# A minibinder against the strands of Ybl66

A phenylalanine on a strand of Escherichia coli Ybl66 lies where the parts of an 81-residue minibinder converge, touching its first strand and its first and third helices. All structures and binding outcomes described here are computed predictions, and none comes from an experiment.

Target sequence: MSTGLRFTLEVDGLPPDAFAVVSFHLNQSLSSLFSLDLSLVSQQFLSLEFAQVLDKMAYLTIWQGDEVQRRVKGVVTWFELGRTTKTRCCTA

Starting binder sequence: HPPSSYPVQYIRMIFGIPIESERDKRLMDEFMRLVKRAQANHSEEAVRRMMEAAEQVKNQELKDLMIILTYMIAKYMANNQ

Modelled complex:
Amino acid sequence: MSTGLRFTLEVDGLPPDAFAVVSFHLNQSLSSLFSLDLSLVSQQFLSLEFAQVLDKMAYLTIWQGDEVQRRVKGVVTWFELGRTTKTRCCTA
Amino acid sequence: HPPSSYPVQYIRMIFGIPIESERDKRLMDEFMRLVKRAQANHSEEAVRRMMEAAEQVKNQELKDLMIILTYMIAKYMANNQ
């Protein structure tokens, strides 16, 4: 198993490295349809609106170093901001 | 001022991959059973079998998804050690 791999989600209209994958949960609803729930962190803190993300094409990408190794395309069907806010950040 | 931390976002996405081969469909079904075993038991053998199933798939888009998921599960299992 390779170490040092990282996973990102690229959403159409946003920078390719906007989101890094923290965790996930895979669901199967139909035999030809997979549903994947992703927990992500992003560097673009400001002005992410639902319309920039919802119903967009997105690419789940595995990287080795700076090289894309594989990517797969899906559609974003749900977007939610997490509970952690920067004003109540636990590290502060 | 730049932020000192980043919020966590949650996204659900779906993959509409047409599976036209009965063999690929059977491999996908086995893969999903192995995913559940790997996550429930932290089973390295289940992860190995996931990759073996993925490598046999002929539909390239399905293969790529299965391979990515195998690596994701393996990485997050290792991080829980």

Each design is made from, and compared with, the parent sequence, meaning the best binder so far.

## The binder strand and its supporting helices

The I11A design is predicted to associate with the target about as readily as the parent sequence, and is not kept. Binder Ile11 rests against target Leu9, Leu40, Val53, Val76 and Phe79. Alanine gives up this packing but retains the backbone hydrogen bond to target Leu38, suggesting that strand pairing matters more here than bulk.

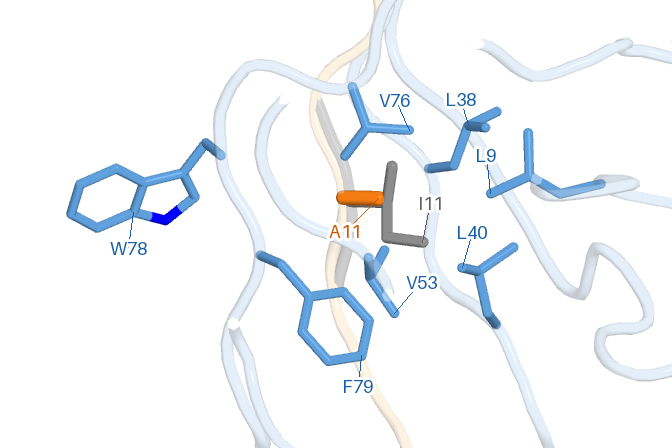
I11A near target Leu9, Leu38 and Phe79, with the old side chain gray, the new one orange and target residues blue. In every panel, a dashed line is a polar contact in that particular model; only those that persist from model to model count as bonds in the text.

After R12V/D64E/Y71F, the binder is expected to lose affinity, so the parent sequence stands. Binder Val12 keeps its backbone bonds but lacks arginine's salt bridge to target Asp37. On the binder's third helix, Glu64 and Phe71 preserve their predecessors' contacts. The missing charge pair is a plausible cause, although no edit is isolated.

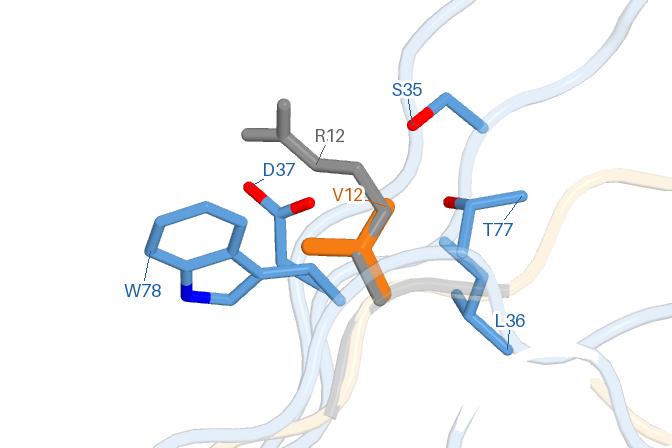
R12V beside target Asp37, Thr77 and Trp78.

The F15V design is predicted to bind far more tightly and becomes the parent sequence. Binder Phe15 contacts target Phe34, Leu36, Val72, Lys73 and Gly74, whereas valine touches only Val72 and keeps the backbone bond to Phe34. Binder Ile19 also gains contact with target Phe34. Valine favors strand geometry and may fit where the ring is crowded.

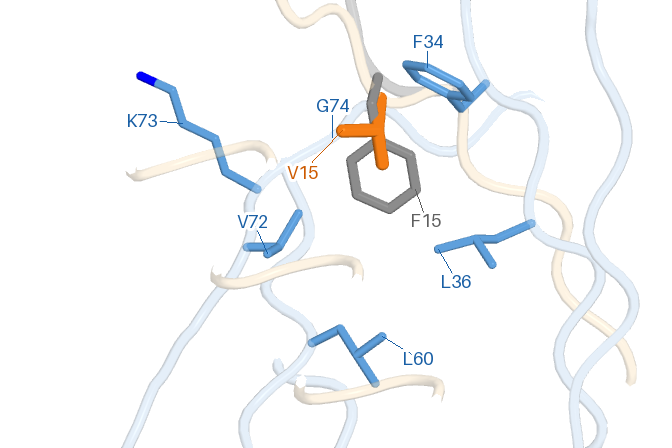
F15V among target Phe34, Leu36 and Val72.

In this model, I14R appears to leave the binder much worse at binding, and it is dropped. Binder Ile14 pairs its backbone with target Val75. Arginine instead pairs with target Thr77 and Trp78 and forms a salt bridge to Asp37, as the pose shifts and other strand residues change partners. The slipped register, more than arginine itself, may explain the loss.

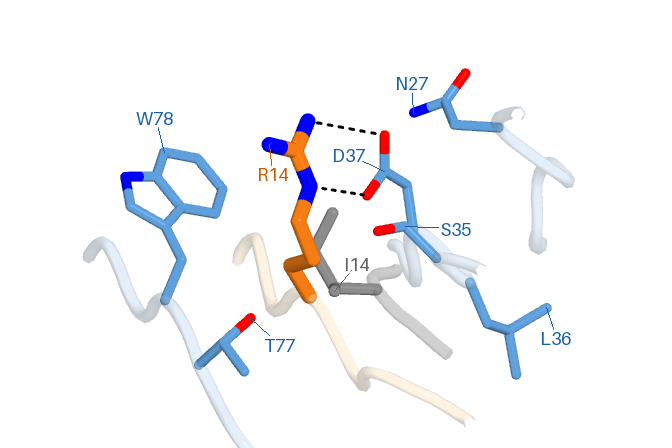
I14R near target Asp37, Thr77 and Trp78, with the old binder laid onto the new pose.

Y10F/F31I/I67Y is computed to be strongly affinity-reducing and is set aside. Binder Phe10 retains tyrosine's contacts, and binder Tyr67 still lies against target Arg70. In the first helix, binder Ile31 loses phenylalanine's light touch on target Leu26, while binder Val35 and Gln39 release target Phe24. That helix may sit less well, but no single edit can be blamed.

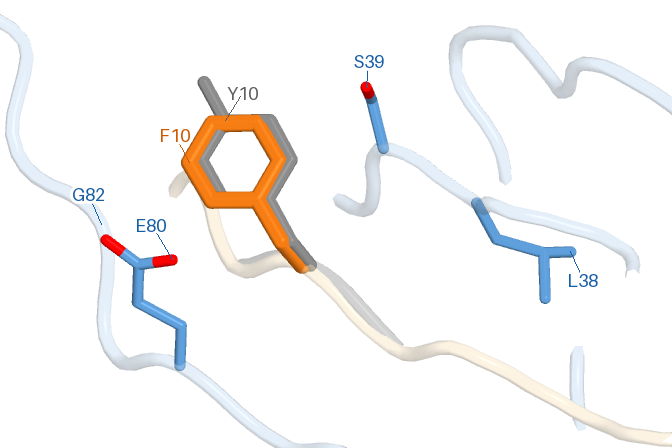
Y10F beside target Ser39, Glu80 and Gly82.

With binder Val15 now present, I11A again gives a design predicted to associate about as readily as the parent sequence, which is retained. Alanine once more sheds the hydrophobic packing around target Leu9 and Leu40 while holding the backbone bond to target Leu38.

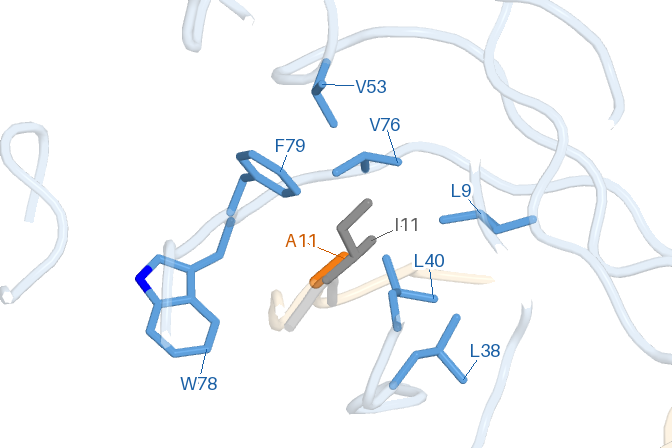
I11A among target Leu9, Leu40 and Val76.

## The amino-terminal loop and both faces of the strand

After V8Y, predicted affinity is roughly level with that of the parent sequence, and valine stays. This binder loop position trades a backbone bond to target Gly82 for packing against target Val41, changes that may offset each other.

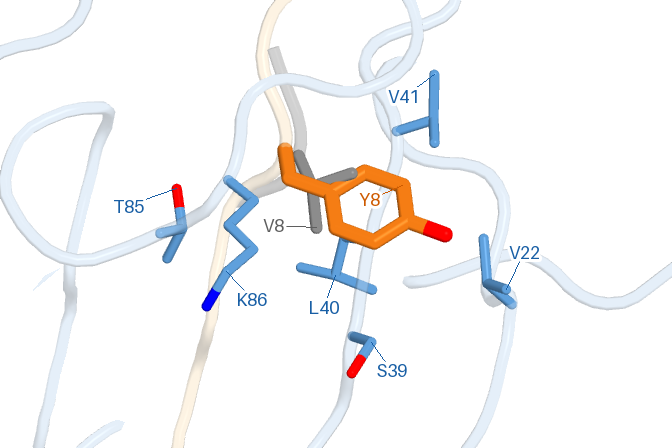
V8Y near target Ser39, Leu40 and Val41.

The M13F design is expected to bind about as well as the parent sequence and is not adopted. Phenylalanine keeps methionine's contacts with target Leu36, Leu38, Ala58, Lys73 and Gly74, and adds Leu9 and Leu60. The pocket seems to accommodate a ring without rewarding it.

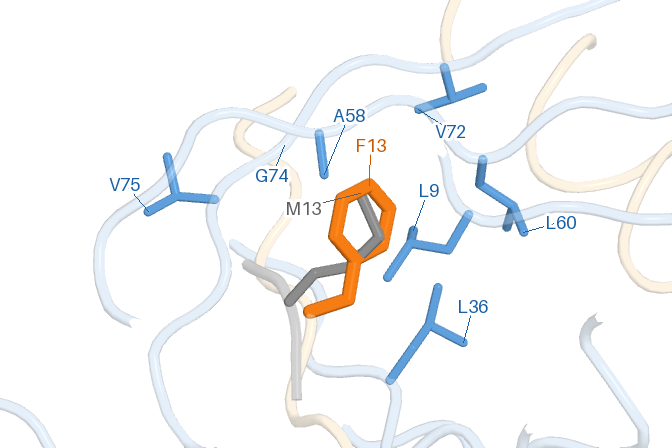
M13F among target Leu9, Leu36, Ala58 and Leu60.

In this model, Y10R/I14R/I73Q appears to improve binding, and all three edits enter the parent sequence. Binder Arg10 exchanges tyrosine's packing on target Ser39, Glu80 and Gly82 for contact with Trp78 and a salt bridge to Glu80. Binder Arg14 this time keeps the backbone bond to target Val75, and binder Gln73 touches target Phe24 as isoleucine does. The new charge pair may contribute, but its effect is not separated from the others.

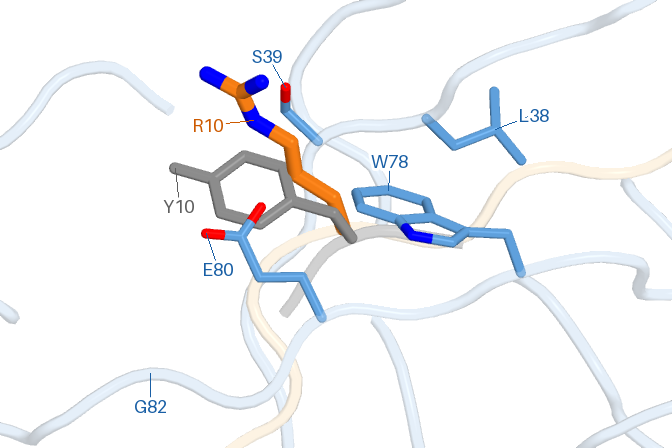
Y10R beside target Trp78 and Glu80.

Q9M is computed to be essentially affinity-neutral and is not carried forward. Binder Gln9 makes backbone bonds to target Leu40 and Glu80. Methionine keeps only the former but settles among target Phe19, Leu40, Leu48, Phe79 and Leu81. Binder Val8 and Ile11 each lose a contact in that patch, so methionine may merely replace existing packing.

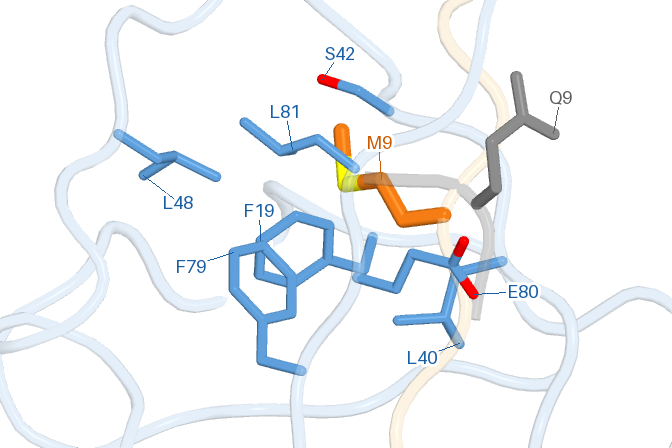
Q9M among target Phe19, Leu48, Phe79 and Leu81.

The I11V design is predicted to associate about as readily as the parent sequence, so isoleucine remains. The shorter side chain still reaches target Leu9, Leu40 and Val76 and swaps Phe19 for Phe79, consistent with the tolerance shown for alanine.

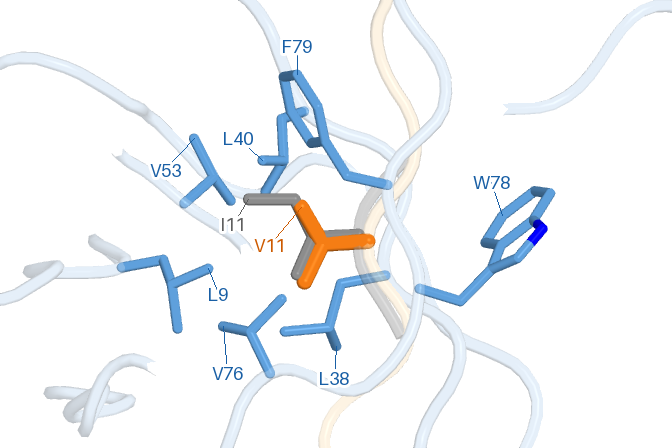
I11V near target Leu9, Leu40, Val76 and Phe79.

After Y6G/I11A/G16P, the binder is expected to show near parity in affinity, leaving the parent sequence in place. Binder Gly6 loses only tyrosine's glancing contacts, Ala11 again keeps just its backbone bond, and Pro16 rests on target Leu33, which glycine only grazes. The individual effects may be small or may cancel.

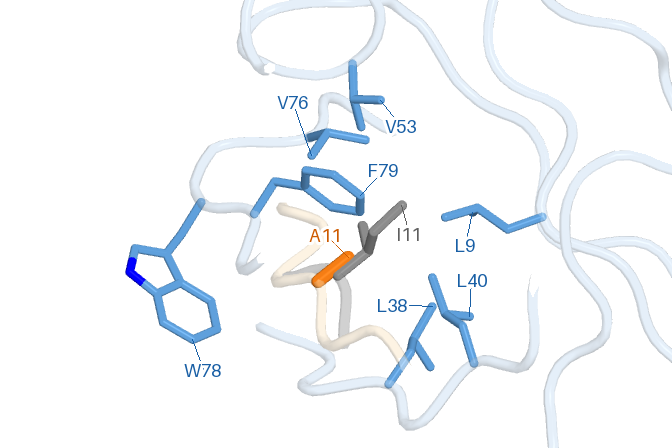
I11A beside target Leu9, Leu38 and Leu40.

The M13L/R14I/Y71F design is predicted to bind about as tightly as the parent sequence and is not kept. Binder Leu13 stays against target Leu36 and Gly74, Ile14 preserves the backbone bond to target Val75, and binder Phe71 still contacts target Leu5, Phe7 and Ile62. Similar packing and intact pairing probably account for the result.

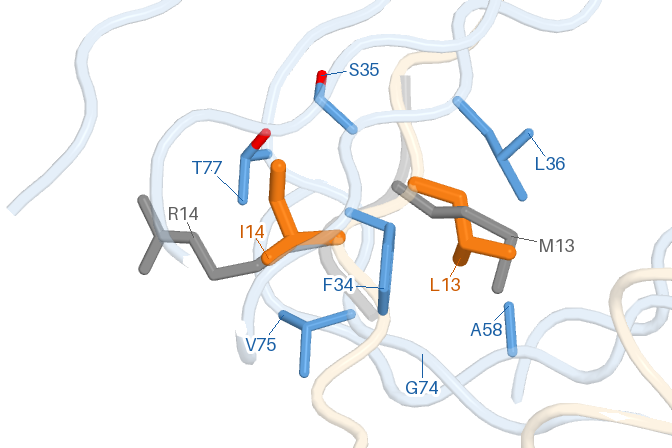
M13L/R14I near target Leu36, Gly74, Val75 and Thr77.

In this model, P7K/R10F/Y71V appears to weaken binding greatly, and the edits are discarded. Binder Lys7 loses proline's backbone bond to target Gly82. Binder Phe10 gives up the salt bridge to target Glu80 and pairs with Gly82 and Arg83 as the pose shifts. Binder Val71 no longer reaches target Leu5, Phe7 or Ile62. Both the altered register and the lost side-chain contacts could contribute.

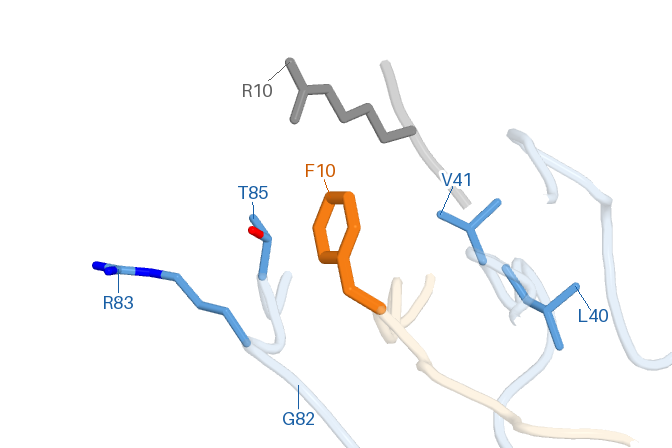
R10F near target Val41, Gly82 and Arg83, with the old binder laid onto the new pose.

R14D is computed to be about neutral for affinity, and arginine is retained. Despite its opposite charge, aspartate keeps the contacts with target Leu33 and Thr77 and the backbone bond to Val75. Charge at this binder position seems to matter little in this pose.

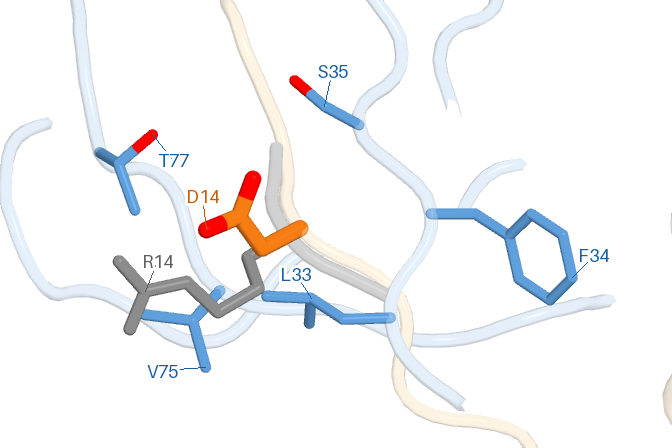
R14D beside target Leu33, Val75 and Thr77.

The R14L design is predicted to associate about as readily as the parent sequence and does not replace it. Leucine reproduces arginine's contacts and adds target Ser35, again suggesting that this position works mainly through its backbone.

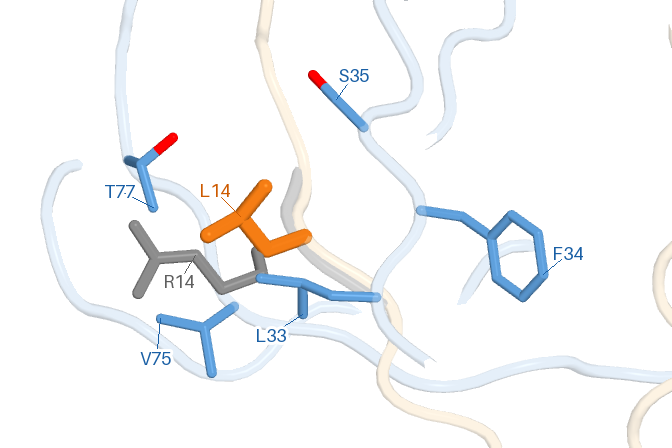
R14L beside target Leu33, Ser35 and Thr77.

## The third helix and the start of the strand

After K75N, the binder is expected to show little change in affinity, and lysine stays. Asparagine loses lysine's hydrogen bond to the backbone of target Leu5 but still touches target Phe7. That bond may be worth little because water can satisfy the same groups.

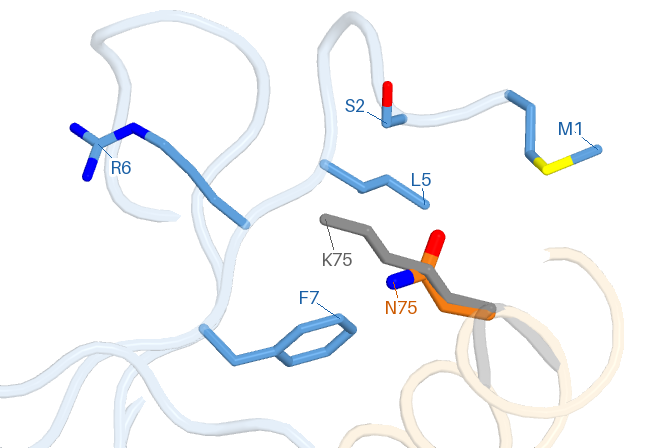
K75N near target Leu5 and Phe7.

The P7Q/Q9F/Q73Y design is predicted to bind far less tightly than the parent sequence and is rejected. Binder Gln7 bonds to the backbone of target Ser42 instead of Gly82. Binder Phe9 loses the backbone bond to target Glu80 and lodges among Phe19, Leu48, Phe79 and Leu81, while binder Tyr73 remains on target Phe24. Replacing proline may loosen the loop, but the contacts do not clearly explain so large a loss.

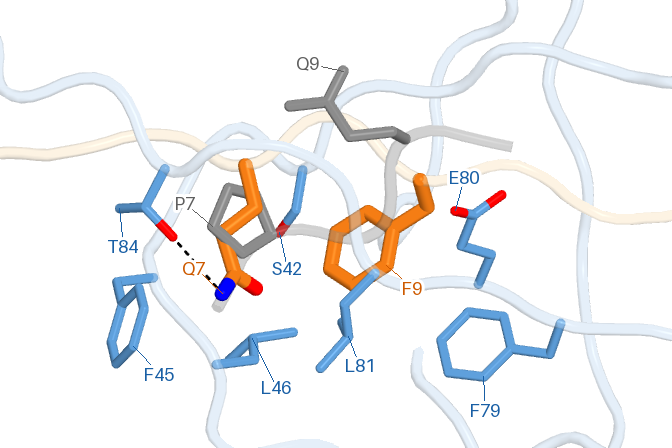
P7Q/Q9F near target Ser42, Phe45, Phe79 and Leu81.

## The whole interface

The best design overall carries Y10R/I14R/F15V/I73Q. It is predicted to bind far better than the starting sequence, and its interface is modelled with confidence.

Final binder sequence: HPPSSYPVQRIRMRVGIPIESERDKRLMDEFMRLVKRAQANHSEEAVRRMMEAAEQVKNQELKDLMIILTYMQAKYMANNQ

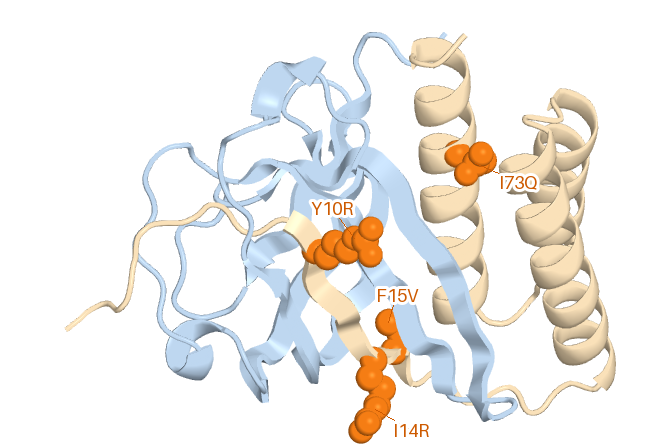
The final complex, with the target pale blue, the binder pale orange and side chains that differ from the start shown as orange spheres.

The predictions favor a binder strand, spanning positions 9 to 15, that pairs in register with target Phe34 to Leu40 on one side and Val75 to Glu80 on the other. The clearest preference is for compact valine over phenylalanine at binder position 15. Arginines at binder positions 10 and 12 complement target Glu80 and Asp37, although that evidence comes from combined edits. Binder position 11 accepts smaller hydrophobic residues, position 13 accepts several large ones, and position 14 tolerates either charge or an aliphatic chain provided the register holds.

In the favored model, binder Phe31, Met32, Ile68, Leu69 and Met72 cover a hydrophobic surface that includes target Phe7, Phe24, Leu26 and Leu60. An aromatic ring at binder position 71 meets target Leu5, Phe7 and Ile62, and an acid at binder position 64 meets target Arg70. The predictions argue against edits that shift the strand register and, less certainly, against combinations that remove the strand's salt bridges, replace binder Pro7 or shrink the aromatic residues at binder positions 31 and 71.